Mutational analysis of a nanobody against ribonuclease VapC

The target is ribonuclease VapC from Alphaproteobacteria. The binder, a 112-residue nanobody, sits against a C-terminal loop and the neighbouring helices.

Target: MYLLDTNIVSADAPAKRRVGPEAFTAWAHERSESLYLSTVTIAEIEAGIARAVRIGATTKAERLRRWLAALEHFYAERILPFGLDEARRAGAILDRARAHDPGFEDIAIAATAAVRGFTVLTANERHFAPLGVQYVNPLKQLPR

Starting binder: EVQLVESGGGLVQAGGSLRLSCVASGINYNLNNMAWYRQPPGNERDWVATINGDDTYYADSVKGRFTVSRDNAKNTLYLQMNSLEPEDTATYYCWDNQRQIWGQGTLVTVSS

The two are predicted to dock like this:
Amino acid sequence: MYLLDTNIVSADAPAKRRVGPEAFTAWAHERSESLYLSTVTIAEIEAGIARAVRIGATTKAERLRRWLAALEHFYAERILPFGLDEARRAGAILDRARAHDPGFEDIAIAATAAVRGFTVLTANERHFAPLGVQYVNPLKQLPR
Amino acid sequence: EVQLVESGGGLVQAGGSLRLSCVASGINYNLNNMAWYRQPPGNERDWVATINGDDTYYADSVKGRFTVSRDNAKNTLYLQMNSLEPEDTATYYCWDNQRQIWGQGTLVTVSS
């Protein structure tokens, strides 16, 4: 079971890839029932849409809205809430990793995964390394 | 059963150097996404360094002084610690992210 970080579901792929977009898409399709999103990821995408509107990037904002609607439809009940159990776990992670000044979005995603024993899929290894949760960069090597 | 065993800890003077080793037991053990943590006396374990593939990441407090590396042929993870300070005093643990297992720890004491 995998919880996807926002940068894995984004249309903008990292420049440094060992796994091509087609291979990742095929892998994700085969395992679609094992792939989950966080409501924190939804919030991050909404923030990106709001920014696009604020700076006048209207075509980008419309594209992102359509894309978000498609994500919500595809994942449906596999979009996990950030509830009380996640909040308690996030507090522990925040304190444990305090010396590394982690972003709360990453802590919340890590907590959501940890509560359920899920692996985080992320291209942002630097952000997750200090959090003490299981993560994989699928753009380097697809999980089995 | 897979086990991680750290060694190389000891007493060292401030400014000194020390190399820690973490040997993984198991046939064809692949050291992928491995980390070092440390637990100072009276504190929680804290992240020090990670190696995954060709990439390395370091806590700000050790960057430039510590180097993580591995030798997959020997199933061994290393931490080279240079310019040691009393604040580096801790029990050092290796961590396998994929398998979610800890080593037993090795004590490093840096005296002023």
């Amino acid at each position: 079971m995998y919880l996807l970080d926002t940068n894995i579901v984004s249309a903008d792929a990292p420049a440094k890839r060992r796994v091509g977009p087609e291979a990742f898409t095929a892998w994700a399709h085969e395992r679609s029932e094992s792939l989950y999103l966080s409501t924190v990821t939804i919030a991050e995408i909404e923030a990106g849409i709001a920014r696009a509107v604020r700076i006048g990037a209207t075509t980008k904002a419309e594209r992102l809205r359509r894309w978000l609607a498609a994500l919500e439809h595809f994942y449906a009940e596999r979009i996990l809430p950030f509830g009380l159990d996640e909040a308690r776990r996030a507090g522990a992670i925040l304190d444990r990793a305090r010396a590394h000044d982690p972003g709360f979005e990453d802590i919340a995603i890590a907590a959501t995964a940890a509560v359920r024993g899920f692996t985080v899929l992320t291209a942002n290894e630097r952000h997750f390394a200090p959090l003490g949760v299981q993560y994989v960069n699928p753009l380097k090597q697809l999980p089995r | 059963e897979v086990q991680l065993v750290e060694s190389g800890g000891g007493l060292v003077q401030a400014g000194g150097s020390l190399r820690l080793s973490c040997v993984a037991s198991g046939i064809n053990y692949n050291l992928n996404n491995m980390a070092w943590y440390r637990q100072p006396p009276g504190n929680e374990r804290d992240w020090v360094a990670t190696i995954n593939g060709d990439d390395t990441y370091y806590a700000d407090s050790v960057k430039g002084r510590f180097t993580v590396s591995r030798d997959n042929a020997k199933n061994t993870l290393y931490l080279q610690m240079n310019s040691l300070e009393p604040e580096d005093t801790a029990t050092y643990y290796c961590w396998d992210n994929q398998r979610q297992i800890w080593g037993q720890g090795t004590l490093v004491t840096v005296s002023s």

All structures and binding effects described here are computational predictions, not measurements. Numbering is sequential along each chain and follows no antibody scheme. Initially, the binder's CDR1 and CDR3 meet target Val133 to Tyr135, CDR2 faces charged residues around target Glu125, and the framework covers target His100 and Pro130.

1. The N52R/Y57L mutant should bind the target far less avidly than the starting design. Binder Asn52 originally hydrogen-bonds to target Glu125, while binder Tyr57 rests against target Glu125 and Arg126. The candidate cannot be placed reliably, so crowding by arginine and loss of the aromatic ring are only possible explanations.

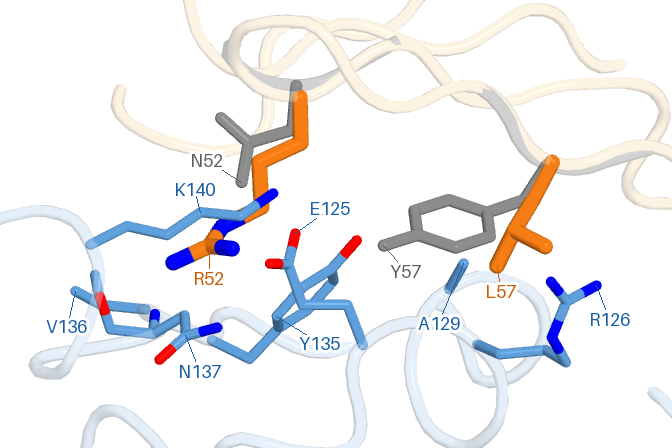
N52R and Y57L are overlaid on the earlier pose, with old side chains gray, new ones orange and target residues, including Glu125 and Arg126, blue. Here and below, any dashes link polar atoms that lie close in one sampled model; a bond that most other predictions lack is treated as absent in the text.

2. Following N33D and D55F, the predicted complex is far less stable. In the running best, binder Asn33 hydrogen-bonds to target Tyr135, and binder Asp55 forms salt bridges with target Lys16 and Lys140. No dependable pose emerges, perhaps because aspartate lacks the amide donor and phenylalanine cannot form salt bridges.

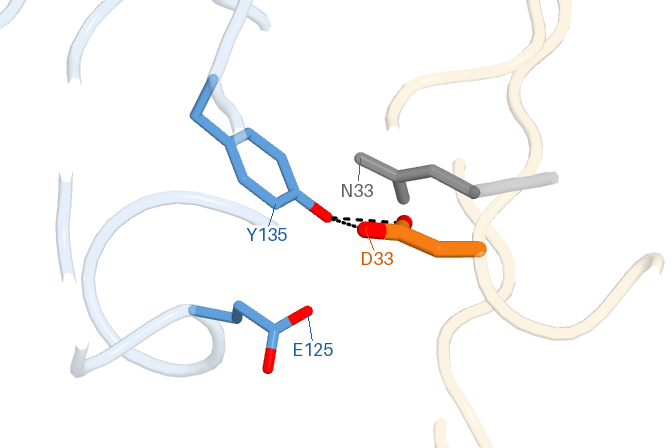
N33D is shown with target Glu125 and Tyr135.

3. With N32Y and Q100G, predicted binding improves greatly. Binder Tyr32 in CDR1 packs against target Gln141, which asparagine only grazed, while Gly100 in CDR3 gives up most contact with target Gln134. Binder Tyr37 and Tyr57 gain hydrogen bonds to the target's Gly132 backbone and Glu125, respectively, although binder Asn97 loses side-chain bonds to the target backbone. The ring's reach or glycine's flexibility may seat the binder better. Both mutations are carried forward.

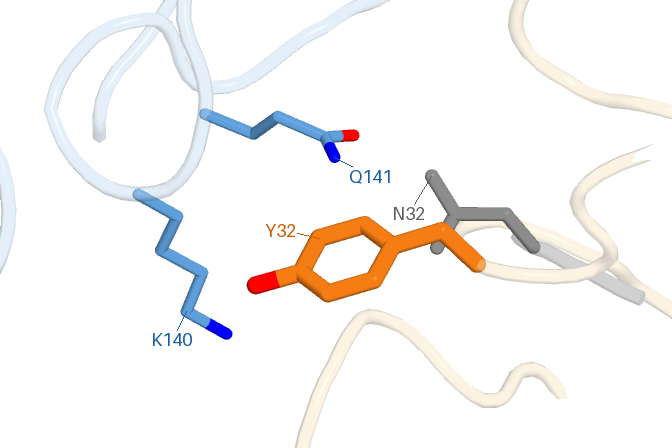
N32Y is shown with target Lys140 and Gln141.

4. The binder carrying T50L and N52S is predicted to underperform the running best. In CDR2, Ser52 keeps asparagine's contacts, and Leu50 adds packing against target Glu125, Ala129 and Tyr135. However, framework Tyr37 and Trp47 lose contacts with target Gly132 and His100, respectively, suggesting that the added bulk may shift the binder.

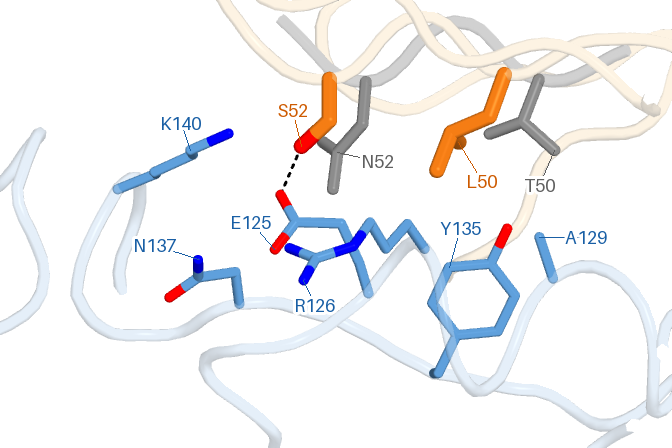
T50L and N52S are shown with target Glu125, Ala129 and Tyr135.

5. Checked in silico, W95N with N97W looks like a large downgrade. In the running best's CDR3, Trp95 skims target Gly132 to Gln134, and Asn97 packs and pairs backbones with target Tyr135. Relocating the bulky indole may spoil this fit, but the candidate's placement is uncertain.

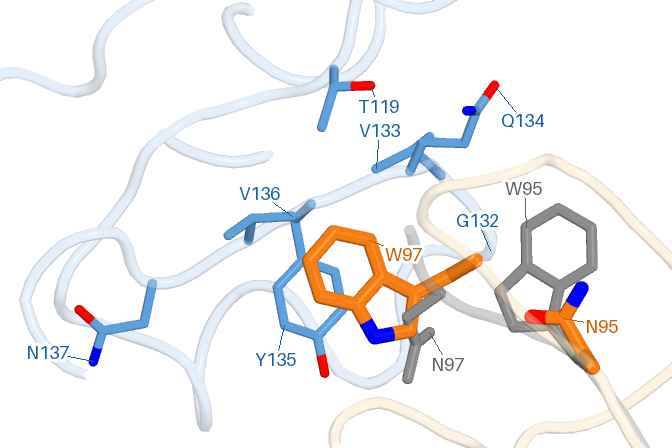
W95N and N97W are overlaid on the earlier pose beside target Gly132 to Asn137.

6. After Y32E and D55S, the binder is expected to hold the target far more loosely than the running best does. Binder Tyr32's packing against target Gln141 and binder Asp55's salt bridge to target Lys140 both disappear. The pose changes, and neither replacement finds a lasting partner.

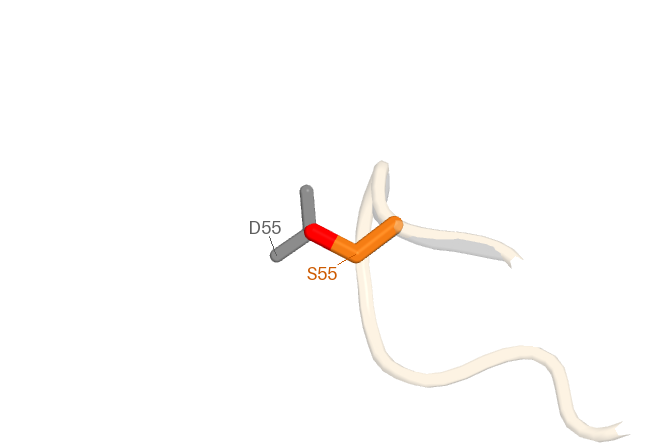
D55S is shown with the old binder overlaid on the new pose and no target residue close enough to draw.

7. The N33T/R99K mutant should bind less avidly than the running best. Binder Thr33 loses asparagine's hydrogen bond to the target Tyr135 backbone, and binder Asn97 loses its packing and backbone pairing there despite gaining other bonds. Binder Lys99, like arginine, only brushes target Gln134, so the disturbance around target Tyr135 seems the likelier cause.

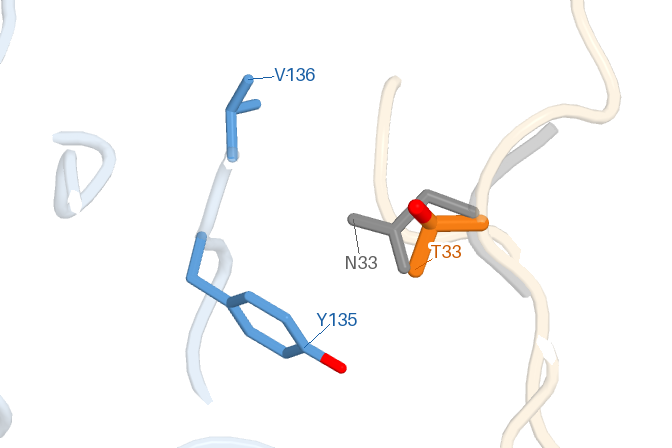
N33T is shown with target Tyr135 and Val136.

8. Following D55G and A59G, the modelled complex is much less stable. The mutations remove binder Asp55's salt bridge to target Lys140 and trim binder Ala59, which lightly touches target His100. No reliable pose results; two added glycines may leave CDR2 too flexible.

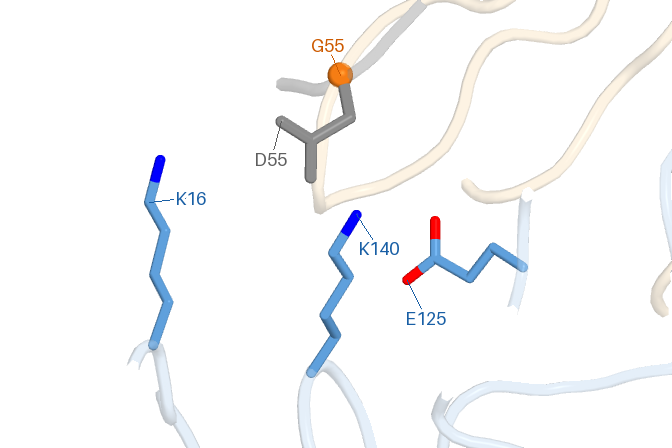
D55G is overlaid on the earlier pose near target Lys16, Glu125 and Lys140.

9. With T50W and Y57W, predicted binding weakens sharply. Binder Thr50 previously grazes target Ala129 and Tyr135, while binder Tyr57 hydrogen-bonds to target Glu125. The new contacts are uncertain, but two indoles may overfill this part of the interface.

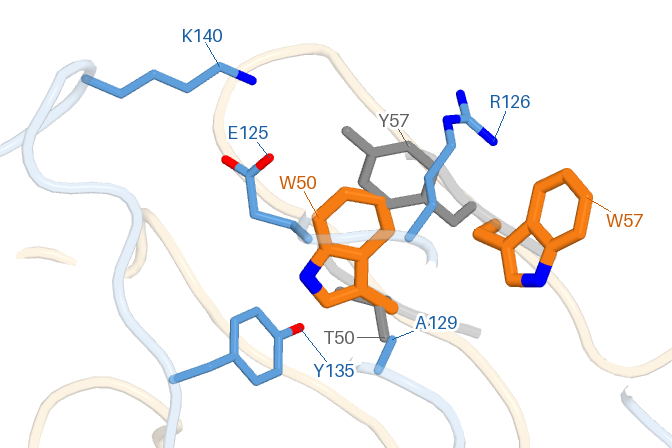
T50W and Y57W are shown with target Glu125, Arg126, Ala129 and Tyr135.

10. The candidate carrying N30S and Q98M falls far short of the running best in computed binding. Binder Ser30 loses a marginal contact with target Gln141. Binder Met98 retains the backbone hydrogen bond to target Gln134 but not glutamine's packing against target Val136. Binder Asn33 also loses its bond to target Tyr135, suggesting a wider loosening along the loop.

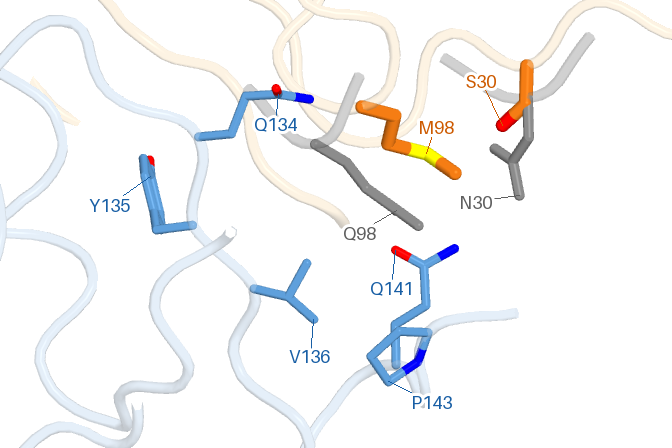
N30S and Q98M are shown with target Gln134, Val136 and Gln141.

11. In silico, Y32K with Q98L looks like a major downgrade. Binder Tyr32 and Gln98 lie against target Gln141 and Val136, respectively, in the running best. Flexible lysine and branched leucine may fit these surfaces poorly, though there is no trustworthy pose to confirm it.

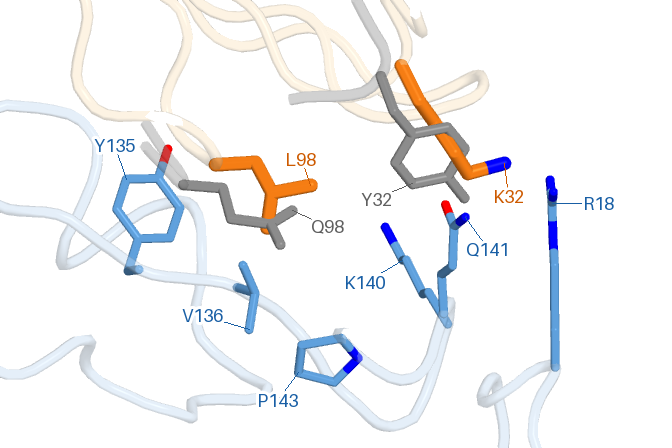
Y32K and Q98L are shown with target Val136, Lys140 and Gln141.

12. After N52E and D54E, the binder should grip the target much more loosely than the running best does. Binder Glu52 replaces a hydrogen bond to target Glu125 with a close approach of like charges, which is probably repulsive. Binder Glu54, although still acidic, loses aspartate's salt bridge to target Arg18.

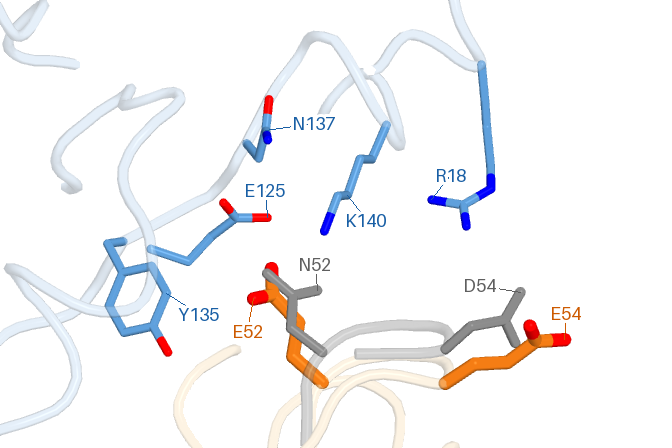
N52E and D54E are shown with target Arg18 and Glu125.

13. The D55W/Y57H mutant should bind far less avidly than the running best. Tryptophan cannot reproduce binder Asp55's salt bridge to target Lys140, and histidine may not span target Glu125 and Arg126 as binder Tyr57 does. The candidate's own contacts remain unresolved.

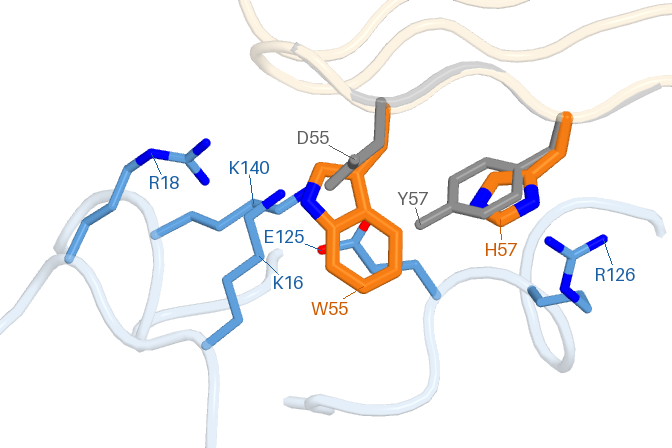
D55W and Y57H are overlaid on the earlier pose near target Glu125, Arg126 and Lys140.

14. Following T50V and G100K, the predicted complex is far less stable, with no well-defined pose. Binder Thr50 and Gly100 make only glancing contacts, which do not explain the loss. Valine is close to threonine in size, so lysine near target Gln134 may be the more disruptive change.

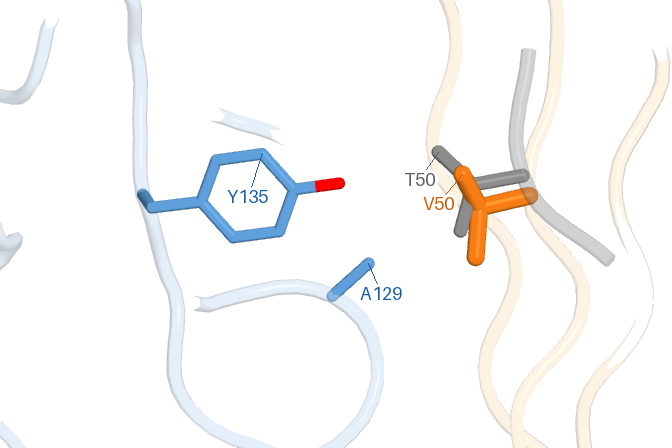
T50V is shown with target Ala129 and Tyr135.

15. With T50V and D55S, computed binding improves. Binder Val50 packs against target Ala129, a nonpolar match for a residue that threonine only skimmed. Binder Ser55 trades the salt bridge to target Lys140 for a hydrogen bond and removes a negative charge beside target Glu125. Binder Asn52 switches its hydrogen bond from target Glu125 to Tyr135, while binder Asn33 loses its bond there. Both mutations are carried forward. Their separate contributions are unknown, but their success together points to Y32E and G100K as likely liabilities in candidates 6 and 14.

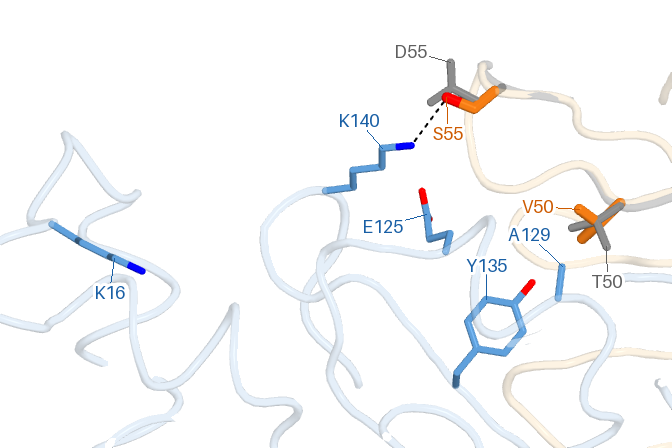
T50V and D55S are shown with target Glu125, Ala129 and Lys140.

16. The binder carrying Y57N and Q98N is predicted to underperform the running best by a wide margin. Binder Tyr57 and Gln98 previously rest against target Arg126 and Val136, respectively. The shorter asparagines may not reach these partners, although the candidate cannot be positioned with confidence.

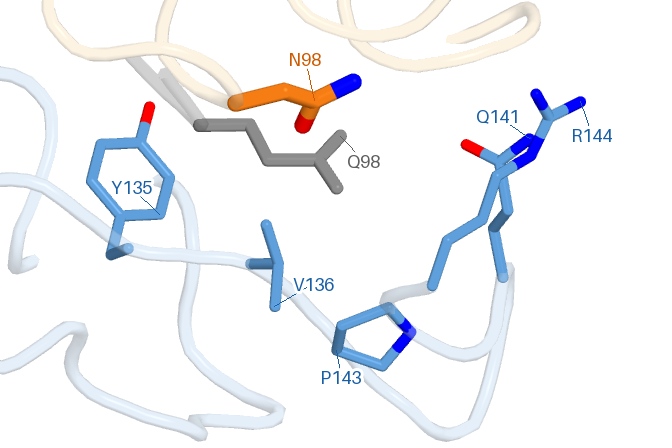
Q98N is overlaid on the earlier pose near target Tyr135, Val136 and Gln141.

The best design overall is candidate 15, which carries N32Y, T50V, D55S and Q100G. Its interface is confidently modelled, and it is predicted to bind far better than the starting design.

Final binder: EVQLVESGGGLVQAGGSLRLSCVASGINYNLYNMAWYRQPPGNERDWVAVINGDSTYYADSVKGRFTVSRDNAKNTLYLQMNSLEPEDTATYYCWDNQRGIWGQGTLVTVSS

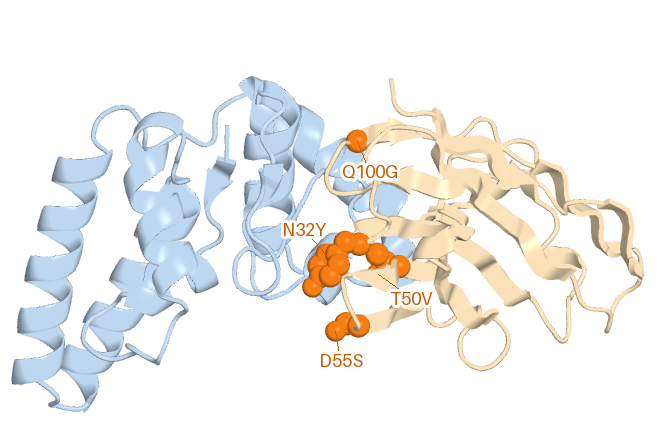
The final complex is shown with the target pale blue, the binder pale orange and the mutated side chains as orange spheres.

The predictions favor a binder that follows the target's C-terminal loop closely. Binder Trp95 lays a broad ring along target Gly132 to Gln134, the amide residues Asn97 and Gln98 engage target Gln134 to Val136, and aromatic Tyr32 covers target Gln141, accompanied by glycine at binder position 100. Framework Tyr37, Asp46 and Trp47 add hydrogen bonds and packing around target His100 and Ala129.

In CDR2, the predictions favor a small nonpolar residue at 50, a neutral amide at 52, a small hydrogen-bonding residue at 55 and tyrosine at 57. They disfavor bulky residues at binder positions 50 and 55, charges at 32, 52 and 100, and replacement of Asn33 or Gln98. Because every candidate changes two residues, these single-position preferences remain inferences.